Tuning a minibinder against an Arm DNA-binding domain

The target is an Arm DNA-binding domain-containing protein from Bacteroidales.

Target sequence: MATIKVKFRASSVEMKEGSLYYQVIHNRLARQVHTGYKLFPSEWDAGISEIVMDSGTEGGRRNYLLSVKTALAENLSRLRSIIAQQGCF

Starting minibinder: QEEEEEEEEEEKFLNFLVRIMLSLTKDIVAQLAAARGMSREEAFREFRDEQAKYDPELAEAFIREMEAQ

Here is the predicted structure of the unmutated complex.
Amino acid sequence: MATIKVKFRASSVEMKEGSLYYQVIHNRLARQVHTGYKLFPSEWDAGISEIVMDSGTEGGRRNYLLSVKTALAENLSRLRSIIAQQGCF
Amino acid sequence: QEEEEEEEEEEKFLNFLVRIMLSLTKDIVAQLAAARGMSREEAFREFRDEQAKYDPELAEAFIREMEAQ
Repeated sequence: MATIKVKFRASSVEMKEGSLYYQVIHNRLARQVHTGYKLFPSEWDAGISEIVMDSGTEGGRRNYLLSVKTALAENLSRLRSIIAQQGCF
Repeated sequence: QEEEEEEEEEEKFLNFLVRIMLSLTKDIVAQLAAARGMSREEAFREFRDEQAKYDPELAEAFIREMEAQ
């Protein structure tokens, strides 16, 4: 059965947002399905694989991060469901 | 023979992920468009380009299958 993790890749360009993606692993094979969502490194906690907001995150940025958090949870649940149904391929 | 089995397994995994992406793309693009305040066309292009940057083989296979739909 394949496993899936949410991962963050920082930009090589300083002060530029990095990318969120799903890593799908089956046996020795790994592939990436990208989300299009962008975060600054300070907005991601790799230790718990979650979006974080500090006291400096305001208004529009906060709403964006909440939207991304909700979308990640929904898509991850759906991806895991599909994998459970089609894990043998 | 062992090399052929590995190539077949890799192809099956690639095709599996293409099917997953086909099933999810409309929702992912809609979510991205809403979250970033852009058109769905712009969101799809960004989704496509990001995928191609990091896994071009999967991106190419996905696009080919989508155009065949």

Every structure and binding effect described here is a computed prediction, not a measurement.

Round 1 tries I20W+L24A+D27A+L32H, and the design is predicted to bind worse. On the binder's first helix, tryptophan spreads from the target's I82 to N75, R78 and L79. But alanine 24 gives up leucine's hold on R78, L79 and I82, alanine 27 cannot keep the salt bridge to R78, and histidine 32 leaves the target's G36 and Y37 for Y64. The whole binder shifts, and no single swap can be blamed. The starting design remains the template, the running best on which each round builds.

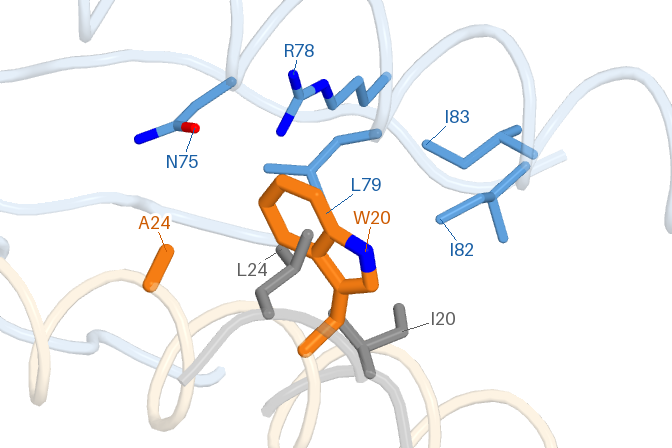
I20W and L24A by the target's N75, R78, L79, I82 and I83, with old side chains in gray, new ones in orange and target residues in blue. In every panel, a dashed line is a polar contact in that particular model; the text goes by what most predictions agree on, which may be fewer bonds.

Round 2 makes D27K alone, and predicted affinity is about the same. A salt bridge with the target's R78 gives way to two positive charges side by side. That sounds costly, so the bridge probably contributes little. D27 stays.

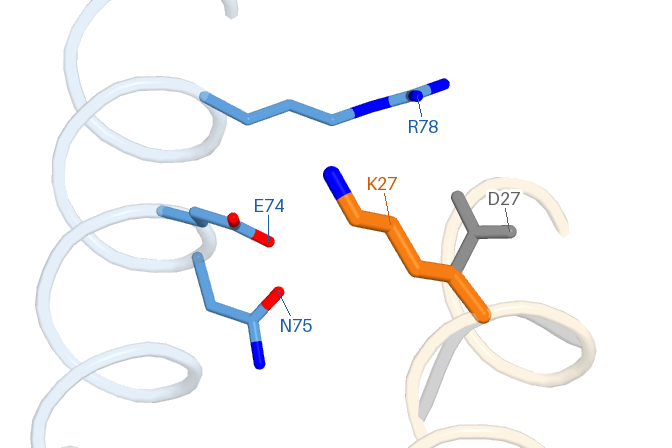
D27K beside the target's E74, N75 and R78.

With I20L+R36Y in round 3, the modelled interface improves. Isoleucine 20 reached only the target's I82, while leucine also meets V24 and L79, a hydrophobic patch spanning strand and helix. In the loop after the binder's first helix, arginine 36 hydrogen-bonded to the target's G36 backbone and lay against Y64. Tyrosine keeps the Y64 contact and hydrogen-bonds to both Y64 and the K38 backbone. Either swap could supply the gain, and both enter the template.

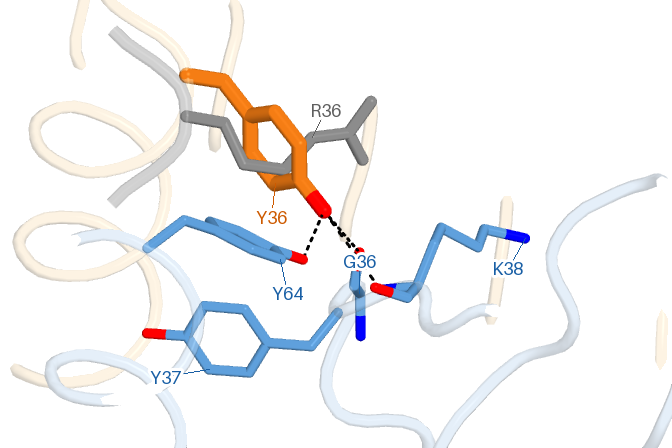
R36Y with the target's G36, Y37, K38 and Y64.

Round 4 brings A35N, which is predicted to improve binding. Near the end of the first helix, asparagine rests against the target's Y64, just as alanine did. Elsewhere, binder I28 picks up the target's Y37 and binder E50 picks up G36. A small resettling may be responsible, but the contacts at position 35 do not explain the result. N35 is carried forward.

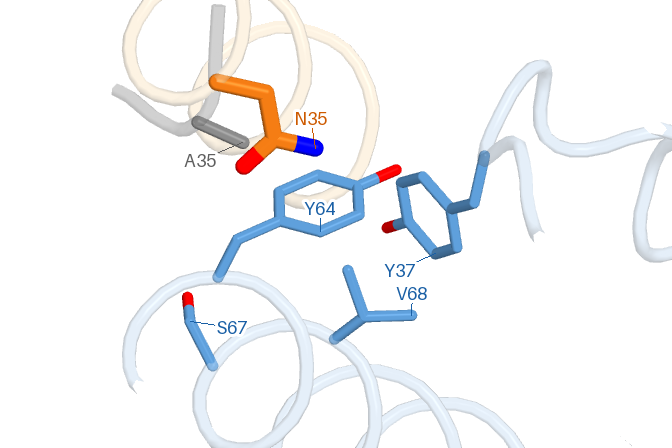
A35N among the target's Y37, Y64, S67 and V68.

Round 5, E10D+K12F, ranks about level with the template. The shorter aspartate nearly loses the target's L29, while phenylalanine adds C88 to lysine's contact with F89. These changes early in the first helix may cancel, or both may be minor. Neither is kept.

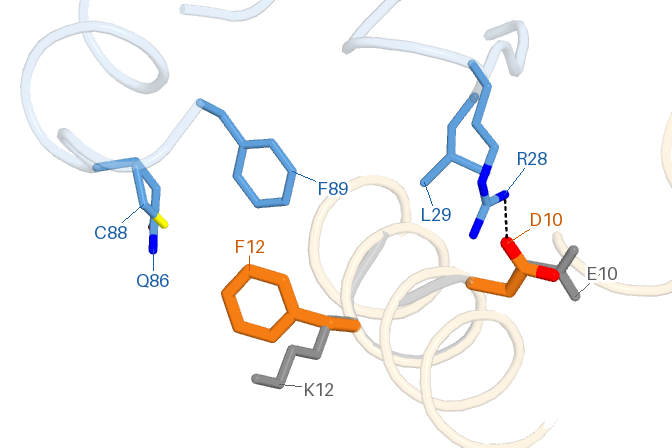
K12F and E10D near the target's R28, L29, Q86, C88 and F89.

In round 6, K12R+L17V+Q31F+Q51N is predicted to bind better. Arginine 12 stays against the target's F89 and adds a hydrogen bond to its backbone. Valine 17 keeps leucine's partners, the target's V24 and R31. Glutamine 31 touched the target's Y37 and A71 and hydrogen-bonded to S67; phenylalanine gives up that bond but nestles among Y37, Y64, S67, V68 and A71. On the second helix, asparagine 51 keeps glutamine's hydrogen bond to the target's H34 backbone and drops the one to Q32.

An aromatic ring in a largely nonpolar, tyrosine-lined site is an appealing explanation, though this round cannot separate the swaps. All four join the template.

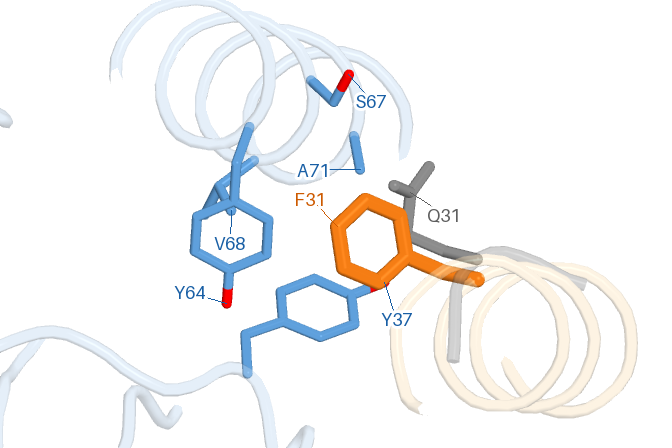
Q31F amid the target's Y37, Y64, S67, V68 and A71.

Round 7 tests L20M+S23D, with no real change in predicted affinity. Methionine retains leucine's contacts and adds the target's I83. Aspartate preserves the backbone hydrogen bond from position 23 to the target's R78, adds a salt bridge to it and touches I82. Meanwhile binder E9 and R12 lose hydrogen bonds. The new contacts bring no net benefit, and the template stands.

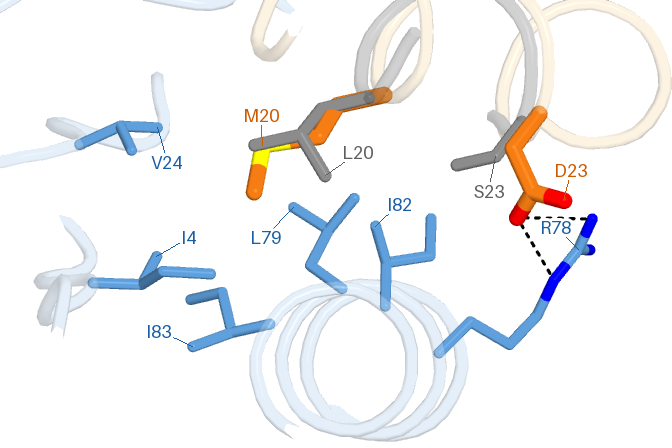
L20M and S23D facing the target's I4, V24, R78, L79, I82 and I83.

E6I+E9G+N35S+Y54R, in round 8, also ranks about the same. Position 6 loses a faint contact with the target's R28. Glycine 9 surrenders a hydrogen bond to N27 and a salt bridge to R28, and serine 35 only grazes Y64. On the second helix, arginine 54 keeps tyrosine's contacts with the target's R9 and H34 despite sharing R9's charge. The lost polar contacts seem dispensable, but nothing is adopted.

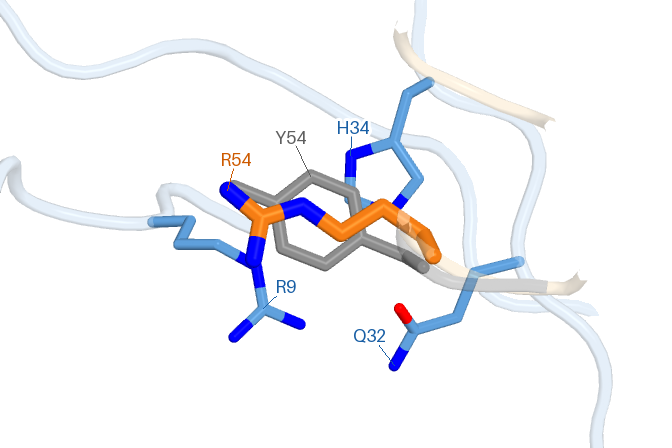
Y54R next to the target's R9, Q32 and H34.

Round 9 is E6K, and modelled binding is essentially unchanged. Glutamate only brushed the target's R28, and lysine finds no lasting partner. This position probably lies too far out for its charge to matter, and E6 remains.

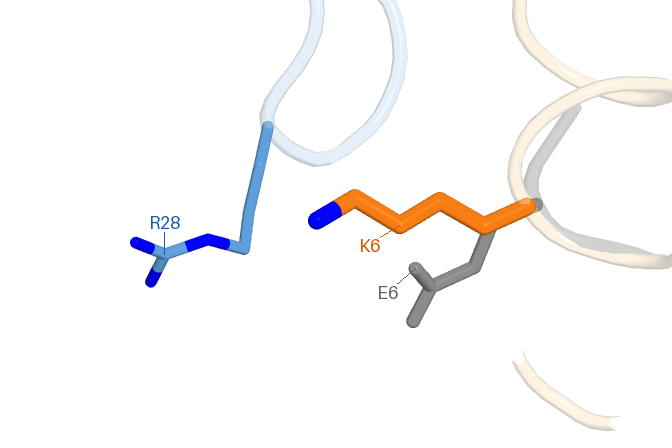
E6K and the target's R28.

For V17T+D27P in round 10, predicted affinity holds steady. The more polar threonine keeps the target's R31 but loses V24. Proline removes the salt bridge to R78, and binder S23 loses its backbone hydrogen bond to that arginine too. Proline usually disrupts a helix, so the tolerance is surprising, though it fits round 2's hint that D27 matters little. Both swaps are set aside.

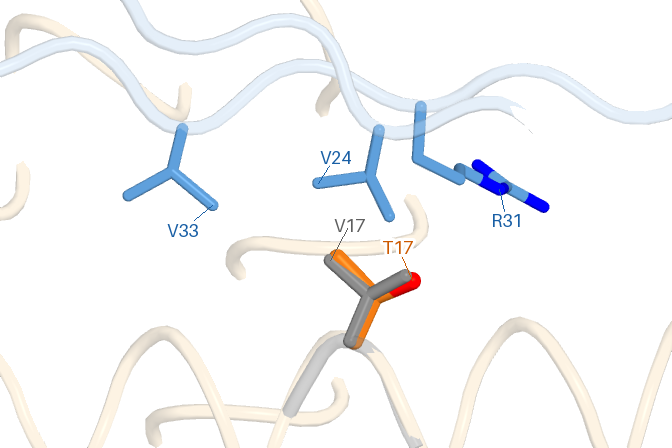
V17T with the target's V24, R31 and V33.

Round 11 makes Y36H, which ranks on a par with the template. Histidine still leans on the target's Y64 but loses tyrosine's hydrogen bonds to Y64 and the K38 backbone. Those bonds therefore look optional, and a ring against Y64 may be enough. Y36 stays.

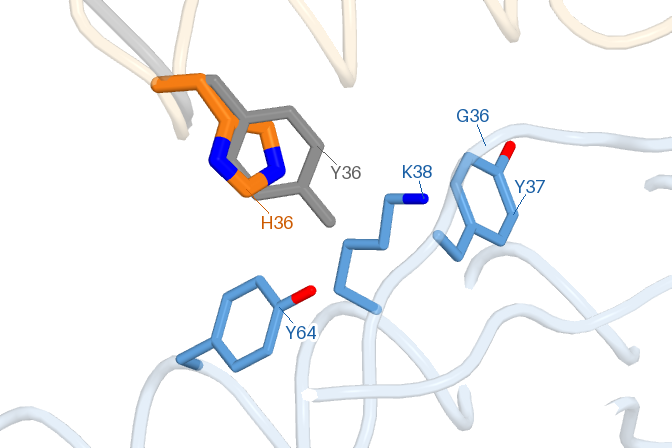
Y36H alongside the target's G36, Y37, K38 and Y64.

Round 12 combines F13Q+F16Y+L20F+Y36I, and predicted affinity is far lower. Binder F13 had been surrounded by the target's V24, H26, L29, A30, R31 and F89. Glutamine keeps only L29, with a hydrogen bond to its backbone. Tyrosine 16 trades the target's Q86 for I82 while keeping I83 and F89. Phenylalanine 20 holds L79 but loses V24 and I82, and isoleucine 36 scarcely reaches Y64.

The likeliest reading is that the hydrophobic heart of the interface has come apart. F13Q sheds the most contact, but it is not tested alone. The template is retained.

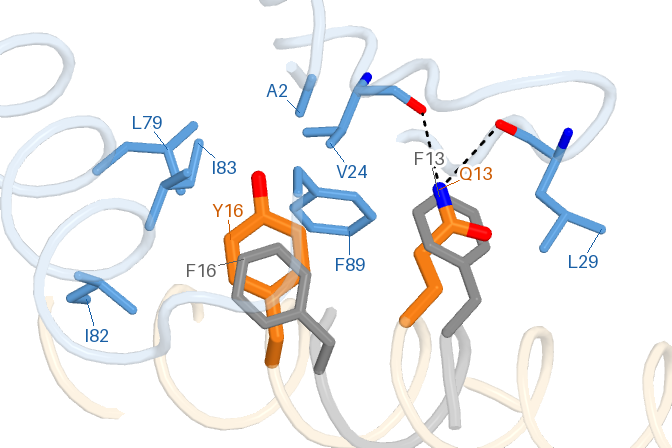
F13Q and F16Y near the target's A2, V24, L29, L79, I82, I83 and F89.

With E6W+L14Y+M21V+Y54L in round 13, the modelled interface deteriorates. Tryptophan 6 is as marginal as glutamate was, and tyrosine 14 makes fuller contact than leucine with the target's R31. Valine 21 still meets the target's V33, with a shorter side chain than methionine. Leucine 54 keeps H34 but leaves R9 for Q32 and V33. Binder R12 and R19 also lose hydrogen bonds. A poorer fit at 21 or 54 is plausible, though the contacts show no clear culprit, and all four swaps are dropped.

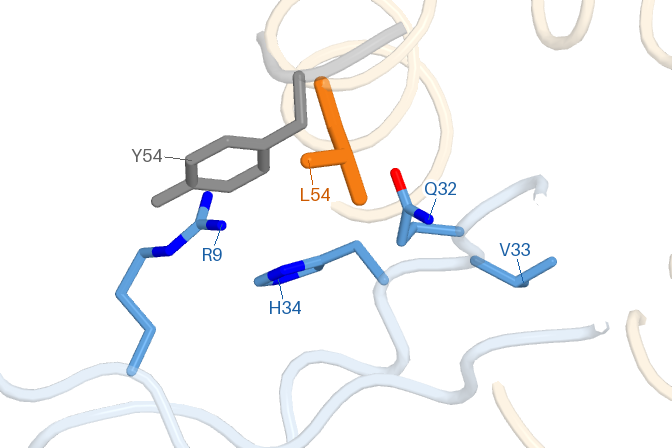
Y54L by the target's R9, Q32, V33 and H34.

Round 14 tries L24I, and the design is predicted to bind about as well. Both isomers sit against the target's Y22, N75 and L79, suggesting that this site accepts either shape of aliphatic side chain. Leucine is kept.

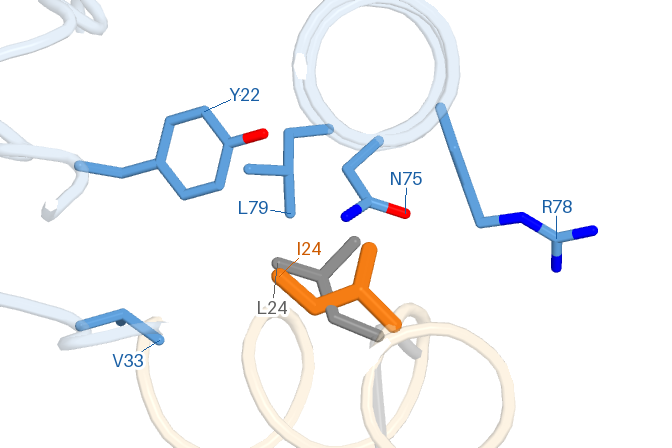
L24I among the target's Y22, V33, N75, R78 and L79.

E10K, in round 15, leaves the ranking much as it was. Lysine lies along the target's L29 just as glutamate did, so the contact probably uses the carbon stem of the side chain rather than its charged tip. The template keeps E10.

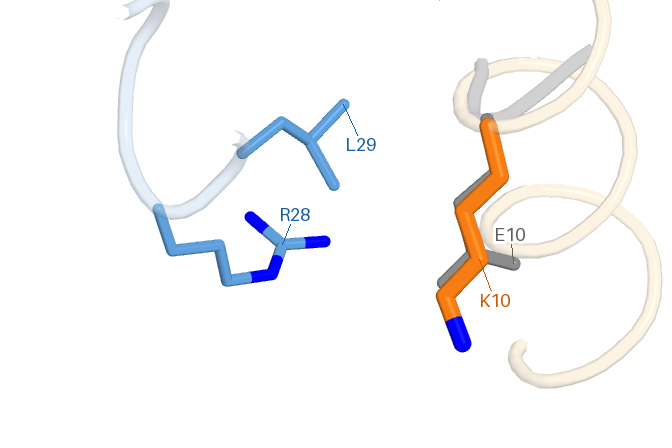
E10K close to the target's R28 and L29.

Round 16 introduces L14F, with little effect on predicted binding. The ring settles against the target's R31, which leucine hardly reached, while small contacts come and go elsewhere. Extra bulk here appears tolerated but unrewarded, and L14 stays.

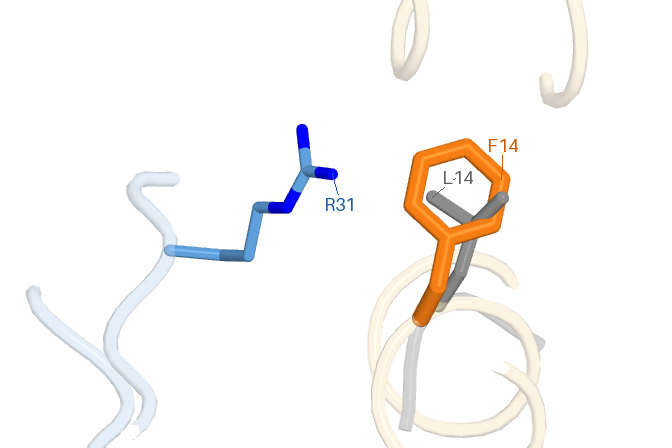
L14F and the target's R31.

In round 17, N35A+N51Q restores two starting residues and ranks about the same. Alanine touches the target's Y64 as asparagine did, and glutamine hydrogen-bonds to the backbone of both Q32 and H34 again. The advantage of N35 in round 4 may depend on its surroundings, or the two reversals may offset each other. Both asparagines remain.

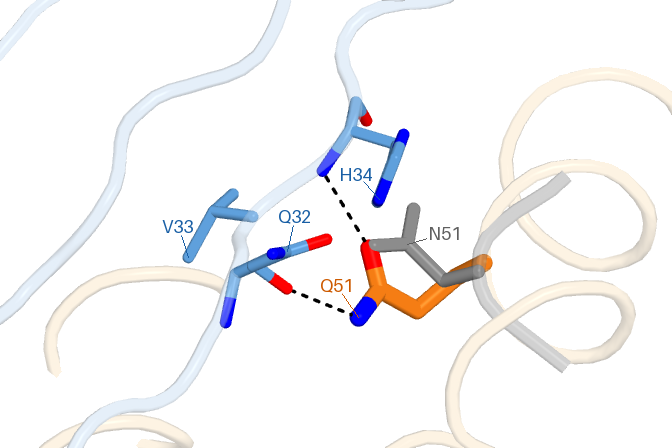
N51Q along the target's Q32, V33 and H34.

Round 18 is E6Q, and predicted affinity hardly moves. Removing the charge ends a fleeting contact with the target's R28, again suggesting that position 6 is peripheral. The swap is not taken.

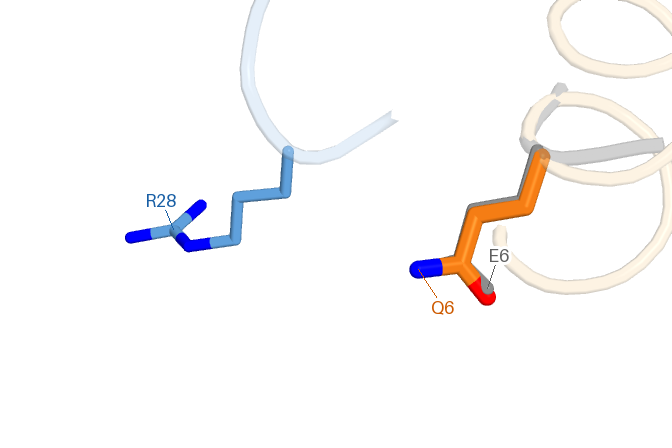
E6Q near the target's R28.

Round 19, E9P+I28A+F31L+E50K, is predicted to impair binding. Proline 9 loses the polar links to the target's N27 and R28, though round 8 tolerated that. Alanine 28 withdraws from the target's T35 and Y37, leucine 31 loses phenylalanine's contact with A71, and lysine 50 loses a hydrogen bond to S19. Binder L32 also comes away from Y37. Thinner packing around that tyrosine is a reasonable guess at the cause, and the swaps are discarded.

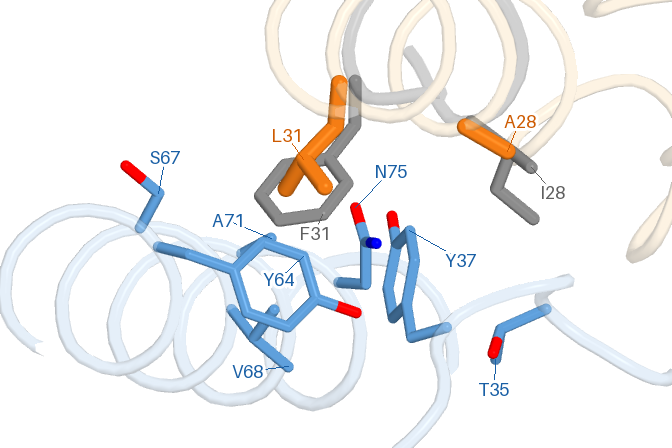
F31L and I28A facing the target's T35, Y37, Y64, S67, V68, A71 and N75.

The best design overall is the template from round 6, carrying K12R+L17V+I20L+Q31F+A35N+R36Y+Q51N. It ranks far better than the start, and its interface is predicted with confidence.

Final minibinder: QEEEEEEEEEERFLNFVVRLMLSLTKDIVAFLAANYGMSREEAFREFRDENAKYDPELAEAFIREMEAQ

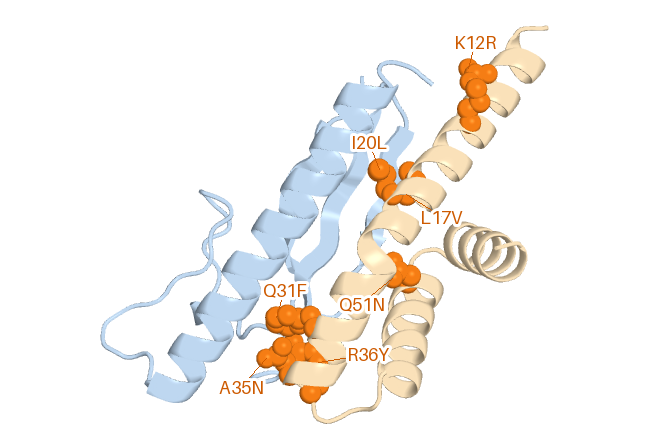
The final complex, with the target in pale blue, the binder in pale orange and side chains that differ from the start as orange spheres.

The predictions favor a long binder helix with a nonpolar face covering two regions of this target. In the first, binder F13 and F16 provide aromatic rings by the target's V24, L29, I83 and F89, while leucine or methionine at 20 and leucine or isoleucine at 24 cover the area around L79. In the second, binder I28, F31 and L32 gather around the target's Y37, and F31 and a tyrosine or histidine at 36 meet Y64. The second helix adds an asparagine or glutamine at 51 to hydrogen-bond with the target's H34 backbone.

Charge at binder positions 6, 10 and 27 makes little predicted difference, and extra peripheral contacts do not reliably help. The designs that rank worse all combine several swaps, so the cautions are inferences: avoid a polar residue at 13, a large aromatic at 20, and smaller side chains at 21, 24, 28 and 31.